A phenylalanine in a β-strand, near a methionine-rich loop, marks the site examined here on a CarD-like/TRCF RNAP-interacting domain-containing protein from Clostridia. The binder was a 65-residue miniprotein. Nothing was measured in the laboratory: all structures and outcomes were computed predictions.

The target sequence was: MFEVGDYLIYGLNGVCRVEAVGTMEMSGMPKDRLYYTLIPVYQSGCRLFTPVDNVKTVIRPLVSREEALAYIDRMPEAETIWIPDEKRRETLYKEVVRKCDPAEWIRIIKTLFLRKKARIQAGKKVTSGDEKYLRIAEENLYGEFAMALGMTKEETEKYVIERVKSAEEKGAVTASE

The starting binder was: ELEQILARIDANDDLSKKQKREARKQVLKYGDEDPETEVQVKKLPGGRLEIKIFKEDKSLVIEIV

The two are predicted to dock like this:
């Protein structure tokens, strides 16, 4: 149970702060059901209302600073997502991002980044579906990690890119030796 | 369906072109492809917009622009 002032992850709406917990008096909604009133941290002028017993959308605490750093250190070793059938590609991306698990977001970011690179090298266009799911995964991952690390999203993205680039450069030097 | 909701926004004669773009943006961001999504758009004084999105889990989004 989250309290007023807590931060949480609410599905793909990202990091939200709990503004209130209470019943709602609104047409078409149960009068005796408890709701969170949530304020998305990265979206101004918006309030979200969801039942405290909502089981259809992920509601979880943010990762700790230590957990975020561990995820980042392991990013170079993340496995890509195997796509068994091109017809299922976007359905699978949708299912993966909706898990709201940082490990899964990292996997899809890596998968889509490598696919984008390969398509550009082959002279092909980057698909709108790939861009959509890459953006969703990046915004959610960096938004959560920014809060956990006490940084802006931009600072977090730069930090992650530099850590991954440094790990790849070490790996490349070792392999060439 | 989400496409039917977007079409109703586009067909709303009470909304300016700018207001239609904003309403579509919020619906696409928060609507999900929940088959029971319902959207209500209300024009506020001063050209501001109130958007309510009701989803299967009875969640709600309020936006004032």

In the starting model, binder Y30 lay against target Q43 and C46, binder E33 formed a salt bridge with target K94, and binder F54 rested on target M26. Each variant was compared with the working design, the best sequence up to that point.

F54L+K55Y, in the binder's second strand, was predicted to weaken binding greatly. F54 had covered target M26, K55 had no stable partner, and the variant could not be placed reliably. Losing an aromatic ring against methionine was a plausible cause, although the two mutations were not separated.

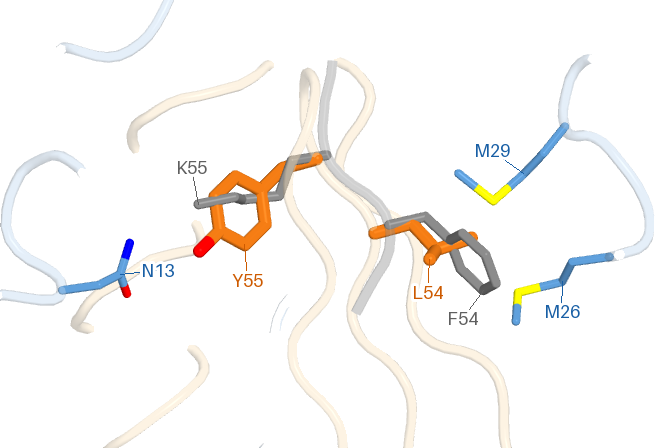
F54L+K55Y overlaid on the earlier pose near target N13, M26 and M29, with old side chains gray, new ones orange and target residues blue. The close-ups each come from a single predicted structure, whose polar contacts are dashed; the text goes by what most predictions agree on, which may be fewer bonds.

With K29T, predicted affinity fell sharply. This lysine in the binder's second helix had only grazed target Q43, so contacts did little to explain the loss of a defined pose. The β-branched threonine may have suited the helix poorly.

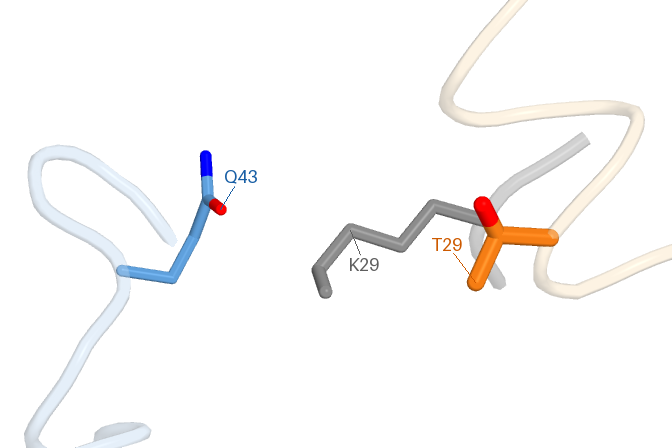
K29T overlaid on the earlier pose, beside target Q43.

D57H+I64N came out far behind in the prediction. Binder D57, in a loop, had been just within reach of target K56, and I64, in the third strand, of target G45. Removing either the negative charge or the strand-favoring hydrophobic residue could have left the docking uncertain.

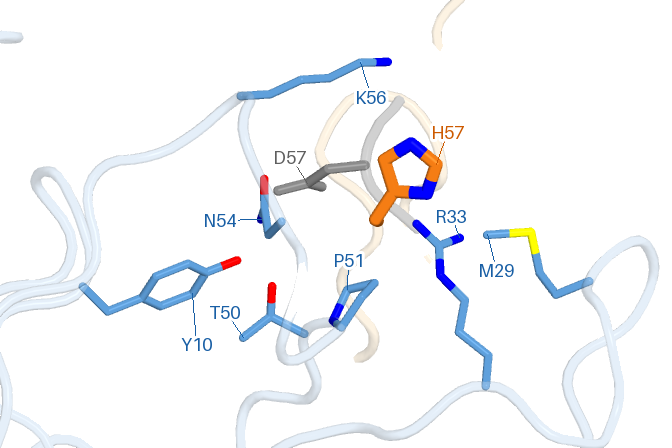
D57H with target residues including T50, N54 and K56.

The calculation strongly disfavored S59L. The third-strand serine had brushed target Y10, F49 and T50, whereas leucine gave no dependable arrangement, perhaps because it needed more room.

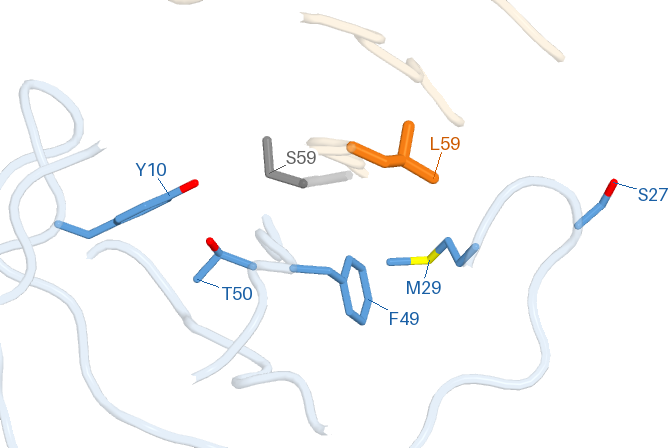
S59L with target residues including Y10, F49 and T50.

L60K was predicted to destabilize the complex severely. The leucine had lightly touched target L48 and F49, and the variant had no settled position. Placing a charge beside these hydrophobic residues probably carried a desolvation cost.

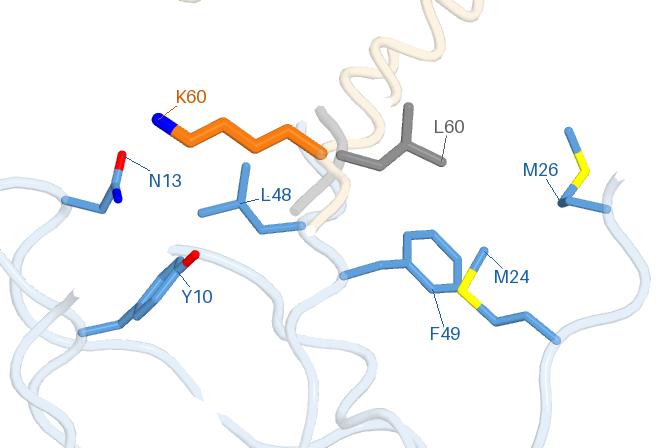
L60K with target residues including M26, L48 and F49.

S59R also lowered predicted affinity steeply. Serine's marginal contacts with target Y10, F49 and T50 again gave way to an uncertain pose. Since leucine and arginine differ in polarity but both exceed serine in size, bulk was the likelier problem.

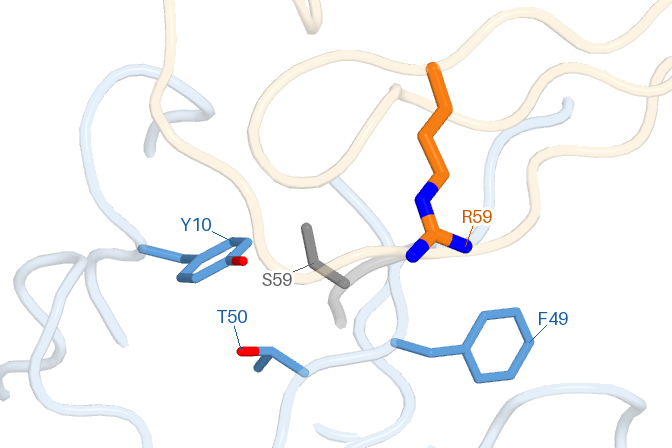
S59R overlaid on the earlier pose, near target Y10, F49 and T50.

D57F+I62V was heavily disfavored by the calculation. Binder D57 had skimmed target K56, and I62 had skimmed target C46 and R47. The variant, which could not be docked convincingly, both removed a loop charge and shortened a strand side chain, so neither change could be blamed alone.

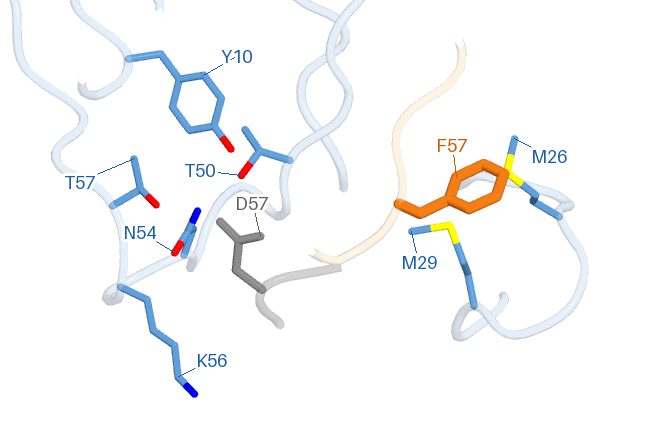
D57F overlaid on the earlier pose, near target N54, K56 and T57.

I62M finished far behind in the prediction. Isoleucine's faint contacts with target C46 and R47 did not account for the loss of a credible pose. Flexible methionine may have supported the binder's third strand less well than a β-branched residue.

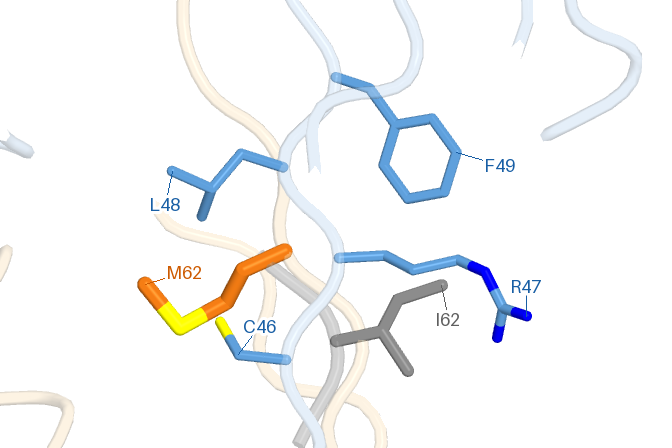
I62M with target C46, R47, L48 and F49.

For D57Y+E63Y, binding was predicted to weaken markedly. Binder D57 had made glancing contact with target K56, and E63 with target G45 and C46. Exchanging both acids for large aromatic rings produced no reliable interface, and their separate effects remained unknown.

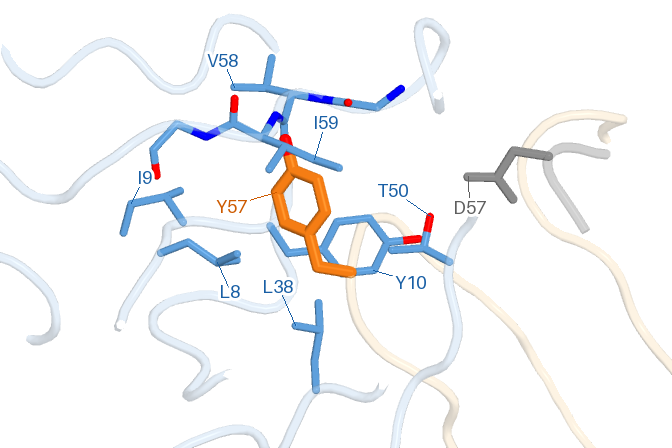
D57Y overlaid on the earlier pose, near target Y10, T50 and T57.

D57N caused a large fall in predicted affinity. Asparagine nearly preserves the shape of aspartate, yet the binder no longer had a clear placement. This suggested that the negative charge near target K56 mattered despite the slight contact, in keeping with the earlier paired mutations at this position.

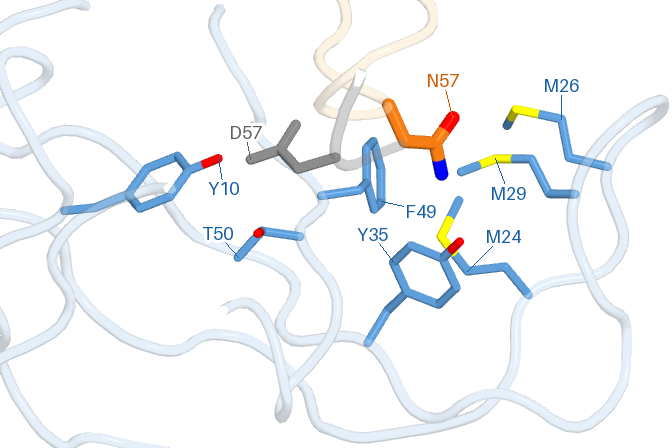
D57N with target residues including Y10, M29 and T50.

E63K was predicted to strengthen binding greatly and was carried into the working design. Where glutamate had hardly reached target G45 and C46, lysine hydrogen-bonded to the backbone of target S44 and lay against C46. Its amine can donate a hydrogen bond to a backbone carbonyl, as a carboxylate cannot, which probably contributed. Elsewhere, binder D57 settled against target K56, while binder K58 met target P30 and made a backbone hydrogen bond to target Y35. The gain came despite the loss of the salt bridge between binder E33 and target K94.

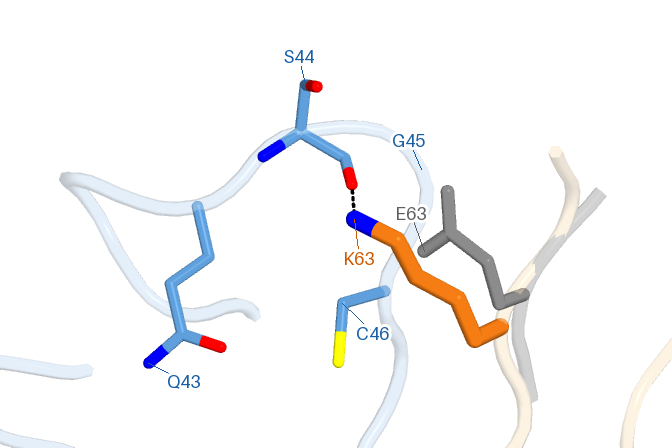
E63K with target Q43, S44, G45 and C46.

I64Y left predicted affinity essentially unchanged and was not retained. Both residues made the same backbone hydrogen bond with target G45, an interaction that needs no particular side chain. Binder E33 regained its salt bridge with target K94 and binder D57 reached target N54, without net benefit.

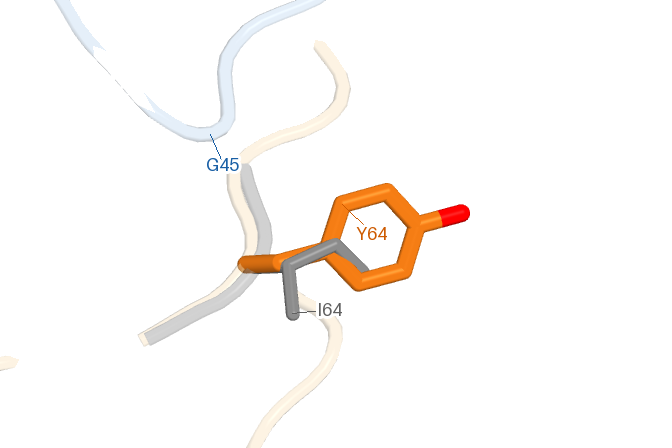
I64Y beside target G45.

S59M+K63H came out far behind the working design in the prediction. Binder S59 had rested on target T50, and K63 had engaged target S44 and C46, but the variant lacked a trustworthy pose. Methionine may have crowded position 59, as inferred for leucine and arginine, or the shorter, mostly neutral histidine may have failed to replace lysine.

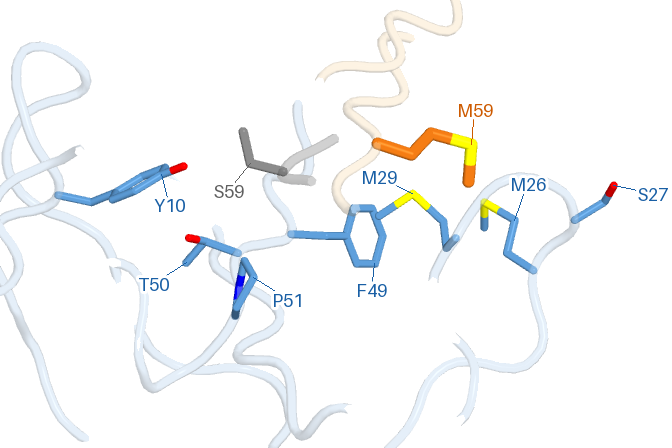
S59M overlaid on the earlier pose, near target Y10, F49 and T50.

The calculation favored E36P, which joined E63K in the working design. Neither residue at this loop position made lasting contact with the target. However, nearby binder E33 gained a hydrogen bond to the backbone of target L12 and packed against L12 and R98. Proline restricts backbone motion, so it may have acted indirectly by holding the loop in a suitable shape.

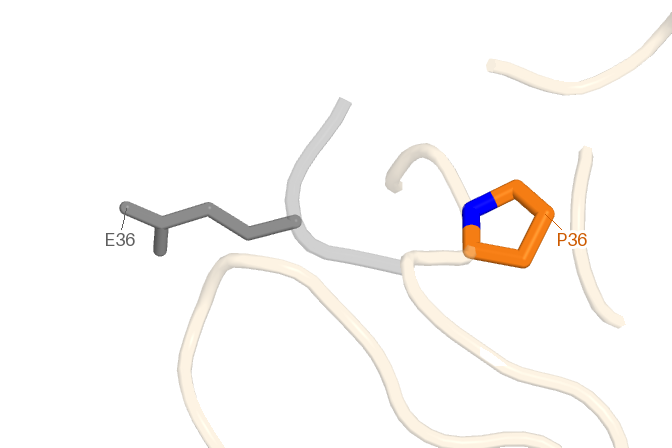
E36P with the old binder overlaid on the new pose and no target residue close enough to draw.

With D32F+D34V, predicted affinity rose, and both mutations were kept. At the end of the binder's second helix, D32 had offered a backbone hydrogen bond to target R98. F32 instead nestled among target L12, K94, K132, Y133 and I136, with a backbone hydrogen bond to K94. Those hydrophobic side chains and the aliphatic stems of the lysines plausibly suited an aromatic ring. In the adjoining loop, D34V gave up a salt bridge with target K56 for only slight contact with target T57 and R98, while binder D57 gained packing against target N54 and a hydrogen bond to target T57. The contacts pointed toward F32, but no variant isolated its contribution.

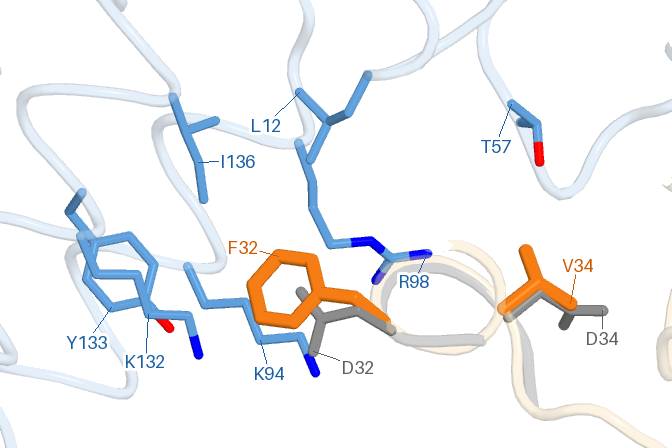
D32F+D34V with target L12, T57, K94, R98, K132, Y133 and I136.

E33N+I62P was predicted to destabilize the complex drastically. Binder E33 had engaged target G11, L12 and R98, while I62 had lain against target M26 and F49 and paired with the backbone of R47. No convincing pose remained. Proline lacks an amide hydrogen and probably disrupted the strand pairing, although the shorter, neutral asparagine may also have contributed.

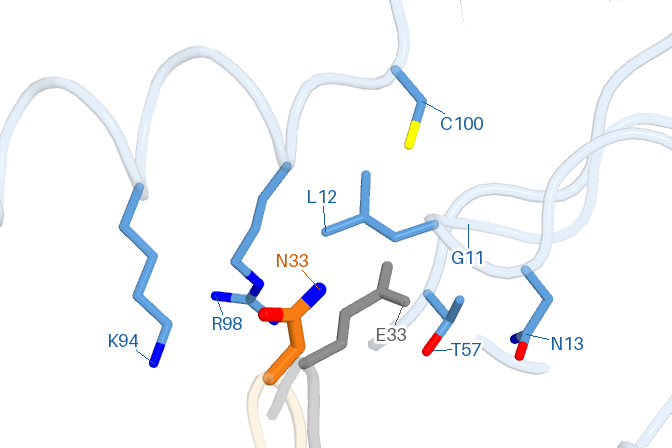
E33N overlaid on the earlier pose, near target G11, L12 and R98.

D57E+K63E was strongly disfavored by the calculation. Binder D57 had hydrogen-bonded to target N54 and T57 and touched target K56, and binder K63 had bonded to the backbone of target S44. The variant's placement was unresolved. Reversing E63K could have sufficed to explain this, leaving open whether a longer acid was tolerated at position 57.

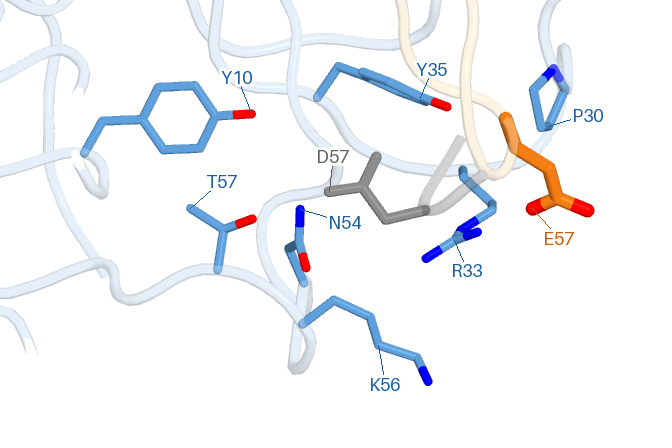
D57E overlaid on the earlier pose, near target N54, K56 and T57.

The best design overall carried D32F+D34V+E36P+E63K and came out far ahead of the start in the prediction, with a confidently modelled interface. Its sequence was: ELEQILARIDANDDLSKKQKREARKQVLKYGFEVPPTEVQVKKLPGGRLEIKIFKEDKSLVIKIV

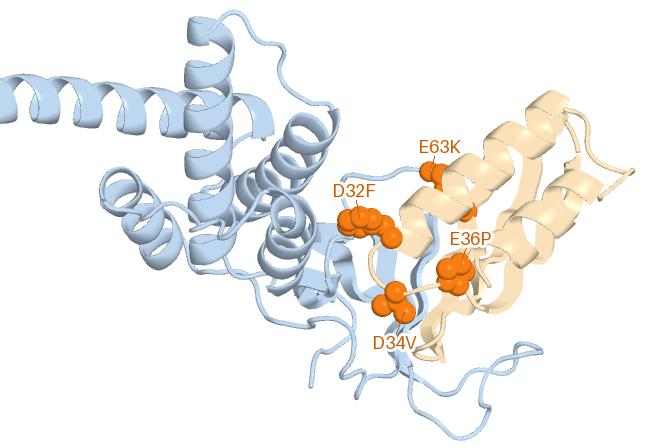
The whole final complex, with the target pale blue, the binder pale orange and side chains that differ from the start as orange spheres.

Taken together, the predictions favored a binder whose third strand paired with the target's backbone, through L60, I62 and I64 opposite target F49, R47 and G45. Hydrophobic side chains at binder positions 60 and 62 covered target M26 and F49, supported by binder V61 against target L48 and the aromatic F54 against target G28 and M29. Around this core, the calculation preferred aspartate at 57 facing target N54, K56 and T57, a small serine at 59 beside target T50, and lysine at 63 reaching the backbone of target S44.

Outside the strands, binder Y30 met target Q43 and C46, E33 held the backbone of target L12, and the favored design set an aromatic ring at 32 among target L12, Y133 and I136, accompanied by valine at 34 and proline at 36. The predictions argued against bulk at 59, a positive charge at 60, an acid at 63, loss of the charge at 57, and substitutions likely to unsettle the helix at 29 or the strand at 62.